# Designing an antibody Fv against a Microbacterium helix-turn-helix protein

The target is a helix-turn-helix domain-containing protein from Microbacterium.

Target sequence: MRPGVATSEVYLSPSQVCDLVPGMTVANLKDLRASGKGPAFCKPTGDSGKVTVYKQSDVIAWVERSRKSTTEQP

Starting Fv, numbered sequentially along each chain: VH: EVQLVESGGGLVQPGGSLRLSCVASGLTLSKYAMSWVRQAPGKGLEWVSAISAKGSLTYYSDSVKGRFTISRDSSMNTLYLQMDSLRVEDTAVYFCARELQIEVEGFRVPLLDLAYWGQGTLVTVSS VL: QSVVTQPPSVSAAPGQKVTISCSGGSFSDPYYRVSWYQQLPGTAPKLLIYDNNKRPSGIPDRFSGSKSGTSATLDITGLQTGDEADYYCGTGNVLTMTAVFGGGTKLTVL

Modelled complex:
């Protein structure tokens, strides 16, 4: 499986993103969208619509680009 | 100390069902993604399924997709694997395991690496 | 399902070094991370190496891992009779949140 070939085209709600990435909150994600610093997102009901979805691979890629160090979880 | 204890294994005929449980002590399961991994007698490890910390995301190997259902109950600190339409090739010791996480800027990033394992429960599917 | 290949067995004398290999075509993709597990007879697997080359707390530094190209290795130096076990590599694609294990390598310490 190569980069750029999706085998899981799973789309996540903001609450599901927070489940995938513990410590994230829906409020954090909204702030990240507003500042342009978060994962890529989609507005399927238009820019003024209330629905936001995220592609799972985009969320993970965003997190992986942010890695600065590795800590074993106790 | 951290302990994961699987139960619910046993002898079942092909086409039957079993539900496995994994009860945790010394850690709060709802903070972590969890996996089931199986090992047929005399064979290697096979990843089976995973579930996100709050349970909203589930993942399955192709060998079990559509037949097995992973779930969790945070109030009981317990992970489940419902196994339906069992086949002889599902015969194995089933382990639950906690996925490792790393901290990135106040968030926890799941790794698919499995840090803590239970001792397993045997499922035998035989006609 | 990805194919991940390990030699079925390796052996070395106490005090020596052994290298266990793990091959996967997808390993050149940085989203495929390699982990290594030790399974002593009759026991559950134990994580030795995660995220290609990192050791969890409590794992001695005579265990080391690496990944390059389509290959990953686990090196064990200063072999002890207690190292006799089965060793598995595992890989996970963090983009799809799926995992696979190699077939395992039996280490015999002569």
């Amino acid at each position: 499986m190569r980069p750029g070939v999706a085998t899981s085209e799973v789309y996540l709600s903001p609450s599901q993103v927070c489940d995938l990435v513990p410590g994230m909150t829906v409020a954090n994600l909204k702030d990240l969208r507003a500042s342009g610093k978060g994962p890529a997102f989609c507005k399927p009901t238009g820019d003024s619509g209330k629905v936001t979805v995220y592609k799972q691979s985009d969320v993970i890629a965003w997190v992986e680009r942010s890695r600065k160090s590795t800590t074993e979880q106790p | 100390e951290v302990q994961l204890v699987e139960s619910g294994g046993g002898l079942v005929q092909p086409g039957g069902s079993l539900r496995l449980s994994c009860v945790a002590s010394g850690l709060t399961l709802s903070k972590y993604a969890m996996s089931w991994v199986r090992q047929a007698p005399g064979k290697g490890l096979e990843w089976v399924s995973a579930i996100s910390a709050k349970g909203s995301l589930t993942y399955y190997s192709d060998s079990v997709k559509g037949r097995f259902t992973i779930s969790r109950d945070s109030s009981m600190n317990t992970l489940y694997l419902q196994m339906d339409s069992l086949r002889v090739e599902d015969t194995a010791v089933y382990f639950c395991a906690r996925e490792l996480q790393i901290e990135v800027e106040g968030f926890r990033v799941p790794l698919l690496d499995l840090a803590y394992w239970g001792q397993g429960t045997l499922v035998t599917v035989s006609s | 399902q990805s194919v991940v290949t390990q030699p079925p067995s390796v052996s070395a004398a106490p005090g020596q070094k052994v290298t266990i290999s793990c091959s996967g075509g997808s390993f050149s993709d940085p989203y495929y991370r390699v982990s290594w597990y030790q399974q002593l007879p009759g026991t559950a697997p134990k994580l030795l190496i995660y995220d290609n080359n990192k050791r969890p707390s409590g794992i001695p530094d005579r265990f080391s891992g690496s990944k390059s190209g389509t290959s990953a290795t686990l090196d064990i130096t200063g072999l002890q009779t207690g190292d006799e076990a089965d060793y598995y590599c595992g890989t996970g694609n963090v983009l799809t949140m799926t995992a696979v294990f190699g077939g395992g390598t039996k280490l015999t310490v002569l």

All structures and outcomes here are computed predictions, untested in the laboratory.

## Round 1: heavy p.Ala53Gln

For this binder, heavy p.Ala53Gln is predicted to be binding-neutral. This CDR-H2 position hydrogen-bonds to target Asp19 through its backbone, and the bond survives the replacement. Glutamine also reaches target Pro22, to no evident benefit. The starting design remains the template, the best design so far.

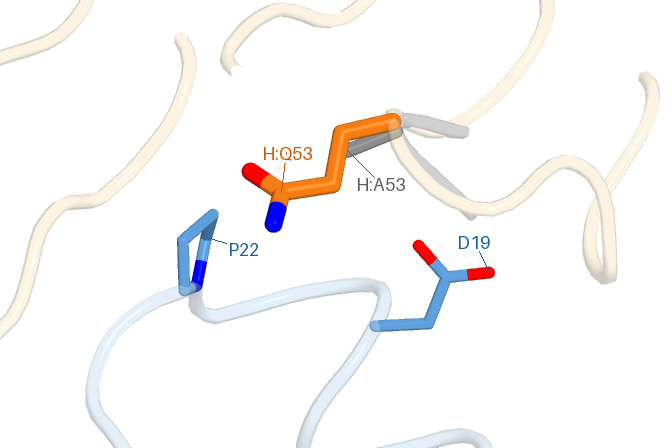
Heavy p.Ala53Gln beside target Asp19 and Pro22, with the old side chain gray, the new one orange and target residues blue. These views use one predicted model apiece and draw its polar contacts as dashes; only those that persist from model to model count as bonds in the text.

## Round 2: heavy p.Val109Leu; light p.Leu95Ala

Heavy p.Val109Leu with light p.Leu95Ala may leave the binder about as potent as the template in predicted binding. In CDR-H3, the longer leucine keeps valine's contact with target Val63 and adds Glu64. In CDR-L3, alanine gives up packing against target Ser57 and Ile60 but retains the backbone bond to Gln56. Gain and loss might cancel, and neither replacement is kept.

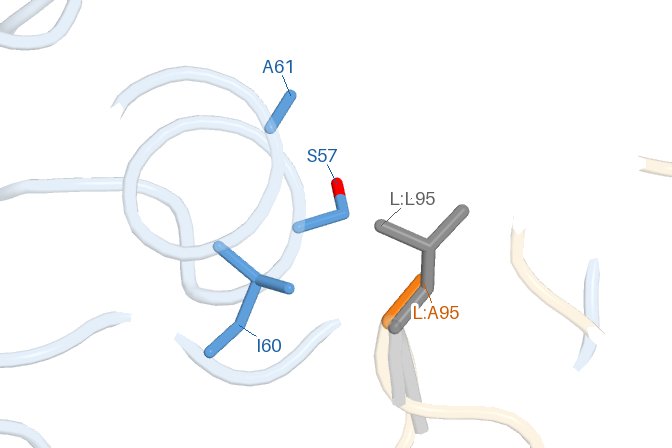
Light p.Leu95Ala with target Ser57, Ile60 and Ala61.

## Round 3: light p.Asp51Val, p.Ser57Thr, p.Asn93Phe, p.Val94Tyr

Under these four replacements, predicted binding is severely impaired. In the template, light Asp51 forms a salt bridge with target Arg67, and light Val94 rests against target Ile60 and Glu64. The other two make no steady contact. Tyrosine may be too bulky at light 94, but the variant cannot be placed reliably on the target, so the cause stays open.

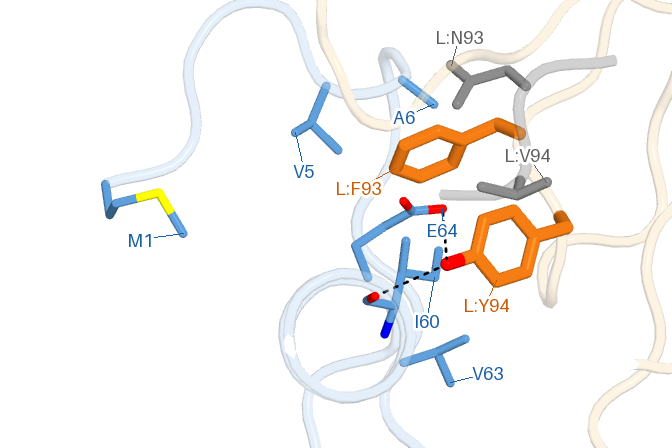
Light p.Val94Tyr and p.Asn93Phe with target residues including Ile60, Val63 and Glu64.

## Round 4: heavy p.Ala53Pro; light p.Val94Ile, p.Leu95Ala, p.Met97Gln

For this binder, the combination is predicted to help binding, and it becomes the template. Heavy Pro53, lacking an amide hydrogen, trades the backbone bond to target Asp19 for packing against it. Light Ile94 still covers target Ile60 and Glu64, and light Gln97 still meets target Leu20.

Light Ala95 loses target Ile60 but holds Ser57 and Gln56, while neighboring light Thr96 gains a backbone bond to that same Gln56. CDR-L3 may sit more comfortably, though no single replacement can take the credit.

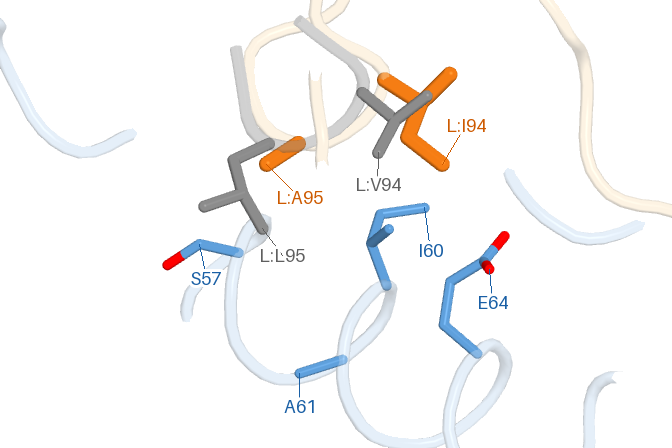
Light p.Leu95Ala and p.Val94Ile with target Ser57, Ile60, Ala61 and Glu64.

## Round 5: heavy p.Ser52His, p.Pro53Lys, p.Val104Glu, p.Arg108Val

These replacements may render the binder far less potent than the template, according to the prediction, which yields no dependable complex. In the template, heavy Ser52 and Pro53 engage target Asp19, heavy Val104 lies against target Val63, Ser66 and Arg67, and heavy Arg108 holds target Pro22 by packing and a backbone bond. Histidine could crowd the aspartate, and glutamate could be costly to bury.

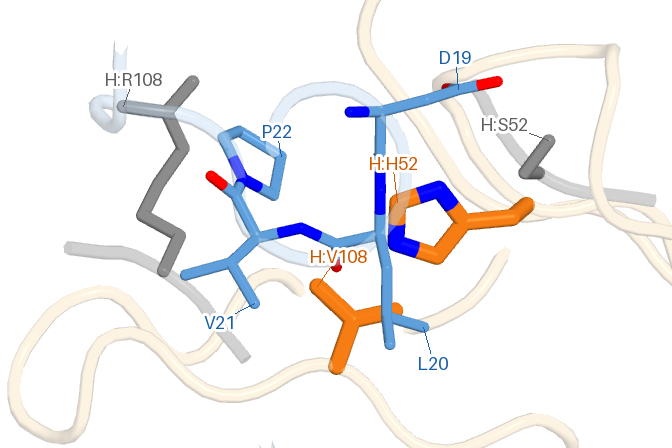
Heavy p.Arg108Val and p.Ser52His, laid onto the template's pose, with target Asp19 through Pro22.

## Round 6: heavy p.Leu57Val, p.Ile102Trp

Modelled binding under heavy p.Leu57Val and p.Ile102Trp is greatly impaired. Heavy Leu57 in CDR-H2 spans target Leu12, Gln16 and Leu20, while heavy Ile102 in CDR-H3 leans on target Arg67. Valine may fall short of that largely hydrophobic patch, or tryptophan may not fit. The variant's placement is too uncertain to tell.

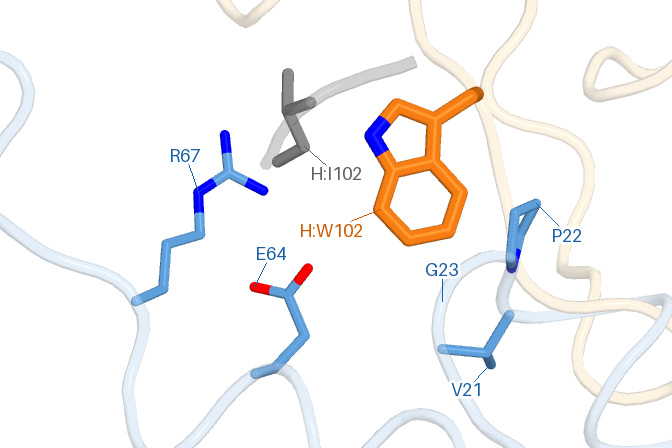
Heavy p.Ile102Trp, laid onto the template's pose, with target residues including Pro22, Glu64 and Arg67.

## Round 7: heavy p.Leu100Val, p.Val109Leu

For this binder, heavy p.Leu100Val with p.Val109Leu is expected to help binding, and both CDR-H3 replacements carry forward. Position 100 has no steady target contact before or after, and 109 stays against target Val63. Elsewhere, heavy Arg98 gains a hydrogen bond to the backbone of target Pro74, and light Thr96 loses its bond to target Gln56. The loop may settle differently, but the contacts do not clearly explain the gain.

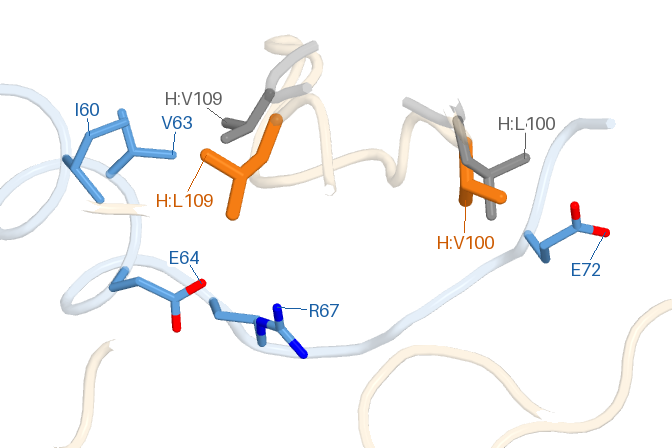
Heavy p.Val109Leu and p.Leu100Val with target Ile60, Val63, Glu64, Arg67 and Glu72.

## Round 8: heavy p.Tyr59Trp, p.Val100Asp, p.Leu111Phe, p.Ala115Pro

This set is predicted to make the binder much less potent than the template. Heavy Trp59 keeps tyrosine's hydrogen bond to target Gln56 but shifts its packing from there to Leu20. In CDR-H3, Asp100 makes no steady contact, Phe111 grazes target Arg67 as leucine does, and Pro115 loses a faint touch on target Pro74.

The heavy Arg98 bond disappears as the light Thr96 bond returns. Such modest shifts hardly explain the drop, so aspartate or proline may be disturbing the loop itself.

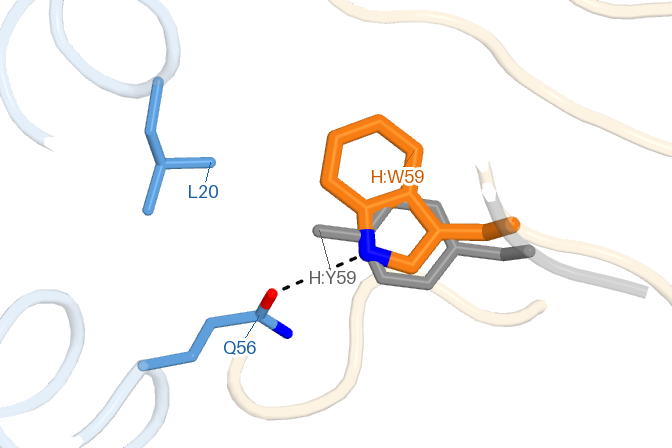
Heavy p.Tyr59Trp with target Leu20 and Gln56.

## Round 9: heavy p.Glu99Gln

Computed binding under heavy p.Glu99Gln is improved, giving a new template. The replacement removes a negative charge from CDR-H3 with little change in shape, and neither residue steadily contacts the target. Light Tyr31 gains packing against target Glu64, while light Asp51 loses its salt bridge to target Arg67. The benefit is probably indirect, through loop conformation or electrostatics.

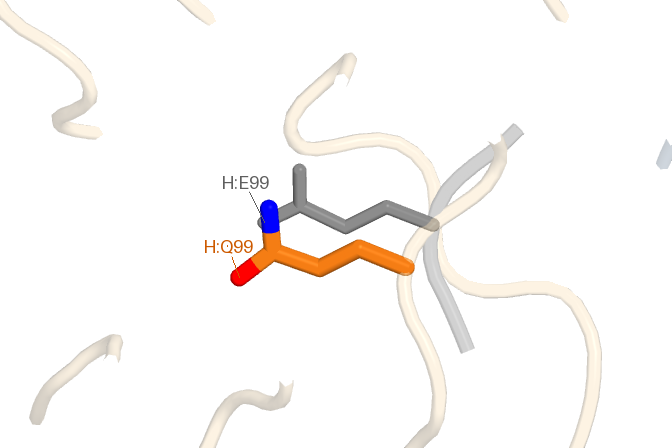
Heavy p.Glu99Gln, with no target residue near enough to draw.

## Round 10: heavy p.Tyr59Lys, p.Arg98Phe, p.Gln101Lys, p.Leu109Gly

For this binder, these replacements are predicted to hinder binding badly, leaving no trustworthy complex. In the template, heavy Tyr59 bonds to target Gln56, heavy Arg98 skims target Gln73 and Pro74, heavy Gln101 pairs backbones with target Gln73, and heavy Leu109 covers target Val63. Losing both the aromatic ring and the leucine side chain plausibly strips away useful packing.

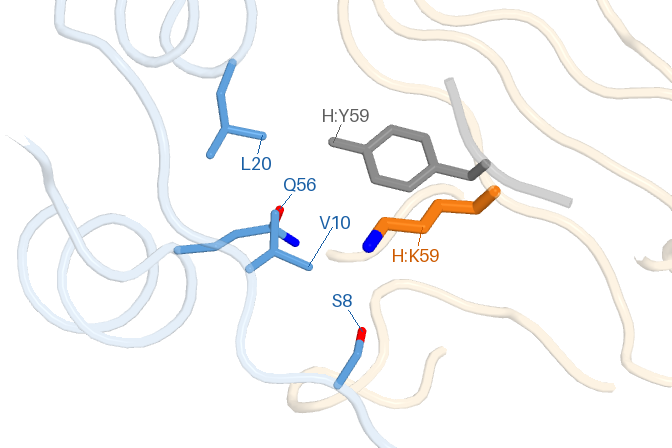
Heavy p.Tyr59Lys with target Ser8, Val10, Leu20 and Gln56.

## Round 11: heavy p.Ala115Glu

Heavy p.Ala115Glu may leave predicted potency about level with the template, which stays. Neither side chain at this CDR-H3 position steadily touches the target, which may be why the added charge is tolerated.

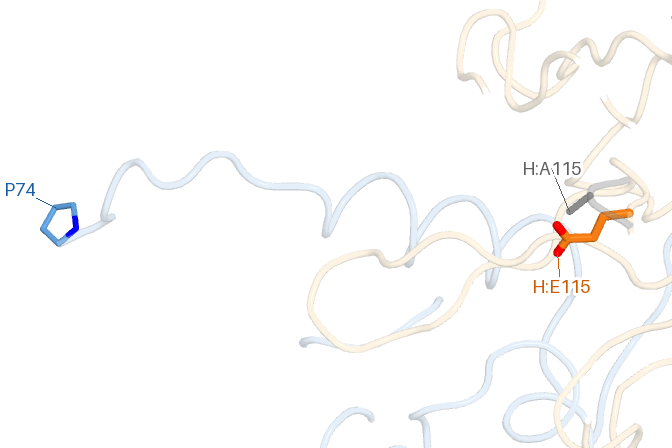
Heavy p.Ala115Glu with target Pro74.

## Round 12: heavy p.Ile102Val, p.Ala115Glu

Predicted binding under heavy p.Ile102Val and p.Ala115Glu is preserved, and the template is unchanged. Heavy 102 exchanges glancing contacts with target Thr71 and Gln73 for one with Arg67, and heavy Glu115 again makes no steady contact. Heavy Leu109 picks up target Ile60. Isoleucine's extra carbon seems to matter little here.

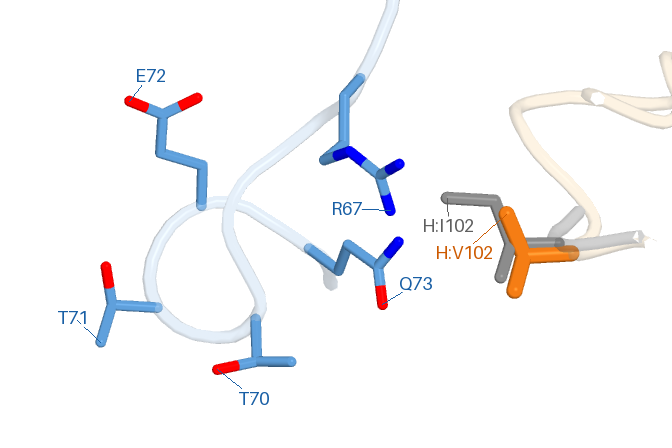
Heavy p.Ile102Val with target Arg67 and Thr70 through Gln73.

## Round 13: heavy p.Ser52Asn; light p.Tyr31Asp, p.Tyr50Asn, p.Thr96Gly

For this binder, this group is expected to hinder binding strongly, and no reliable arrangement emerges. The template's light Tyr31 in CDR-L1 lies across target Ile60, Ala61 and Glu64, and light framework Tyr50 meets target Glu72. Heavy Ser52 bonds to target Asp19, while light Thr96 only brushes target Gln56. Removing two rings and placing an aspartate near target Glu64 could combine lost packing with charge repulsion.

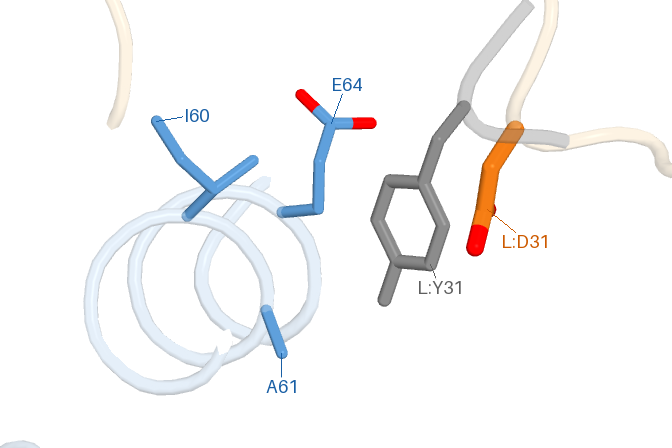
Light p.Tyr31Asp, laid onto the template's pose, with target Ile60, Ala61 and Glu64.

## Round 14: heavy p.Leu57Tyr, p.Phe107Met, p.Leu109Phe; light p.Pro56Ala

These replacements may render the binder far less potent than the template in modelled binding. Three hydrophobic contacts change at once: heavy Leu57 on target Leu12, Gln16 and Leu20; heavy Phe107 on target Val21, Gly23, Met24 and Trp62; and heavy Leu109 on target Val63. Light Pro56 in CDR-L2 has no steady partner. The new contacts cannot be established, but shape probably matters as well as hydrophobicity.

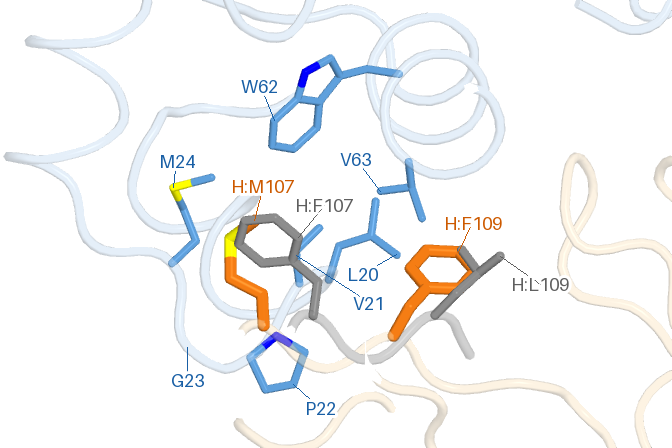
Heavy p.Phe107Met and p.Leu109Phe with target Leu20 through Met24, Trp62 and Val63.

## Round 15: light p.Lys54Gln

Computed binding under light p.Lys54Gln is preserved. In CDR-L2, lysine skims target Thr70 and Glu72, whereas glutamine settles against Thr70. The salt bridge between light Asp51 and target Arg67 returns without evident benefit, and the template stays.

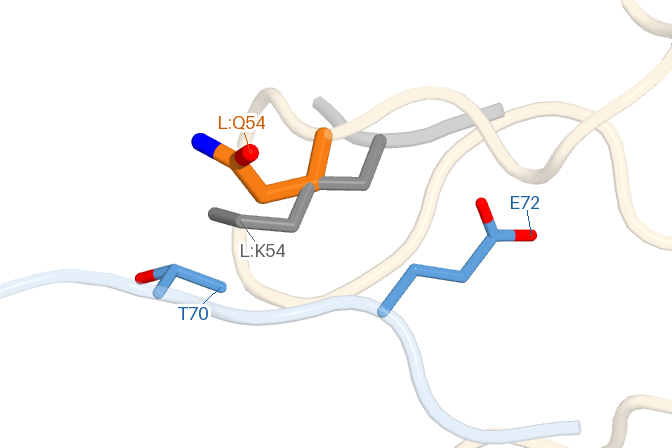
Light p.Lys54Gln with target Thr70 and Glu72.

## The resulting design

The best design is the template from round 9, predicted to bind far better than the start. It carries heavy p.Ala53Pro, p.Glu99Gln, p.Leu100Val and p.Val109Leu, with light p.Val94Ile, p.Leu95Ala and p.Met97Gln.

Final sequence: VH: EVQLVESGGGLVQPGGSLRLSCVASGLTLSKYAMSWVRQAPGKGLEWVSAISPKGSLTYYSDSVKGRFTISRDSSMNTLYLQMDSLRVEDTAVYFCARQVQIEVEGFRLPLLDLAYWGQGTLVTVSS VL: QSVVTQPPSVSAAPGQKVTISCSGGSFSDPYYRVSWYQQLPGTAPKLLIYDNNKRPSGIPDRFSGSKSGTSATLDITGLQTGDEADYYCGTGNIATQTAVFGGGTKLTVL

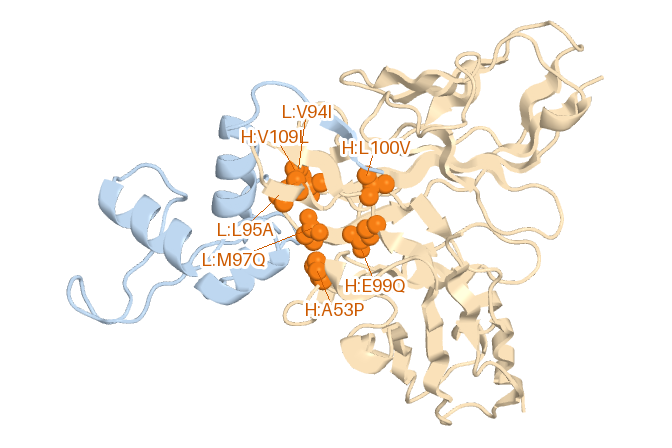
The whole final complex, with the target pale blue, the binder pale orange and side chains that differ from the start as orange spheres.

## What this target wants

The predictions favor small residues at heavy Ser52, Gly55 and Ser56 that hydrogen-bond to target Asp19. Nearby, they favor heavy Leu57 against target Leu12 and Leu20, and heavy Tyr59 on target Gln56.

In CDR-H3, they favor aromatic Phe107 against target Met24 and Trp62, and aliphatic Val104 and Leu109 on target Val63. Heavy Gln101, Glu103 and Arg108 pair backbones with target Gln73, Thr71 and Pro22, respectively. Neutral glutamine over glutamate at heavy 99 is the only gain traced to one replacement, so residues outside the interface deserve attention too.

On the light chain, aromatic Tyr31 and aliphatic Ile94 cover target Ile60 and Glu64, and light Arg33 forms a salt bridge with that glutamate. The bridge to target Arg67 appears dispensable.

The predictions disfavor combinations that enlarge heavy Ser52, markedly reshape or add charge to the packing residues, or put aspartate at heavy 100 and proline at heavy 115. Every large loss involves several replacements, so these cautions remain inferences for any one position.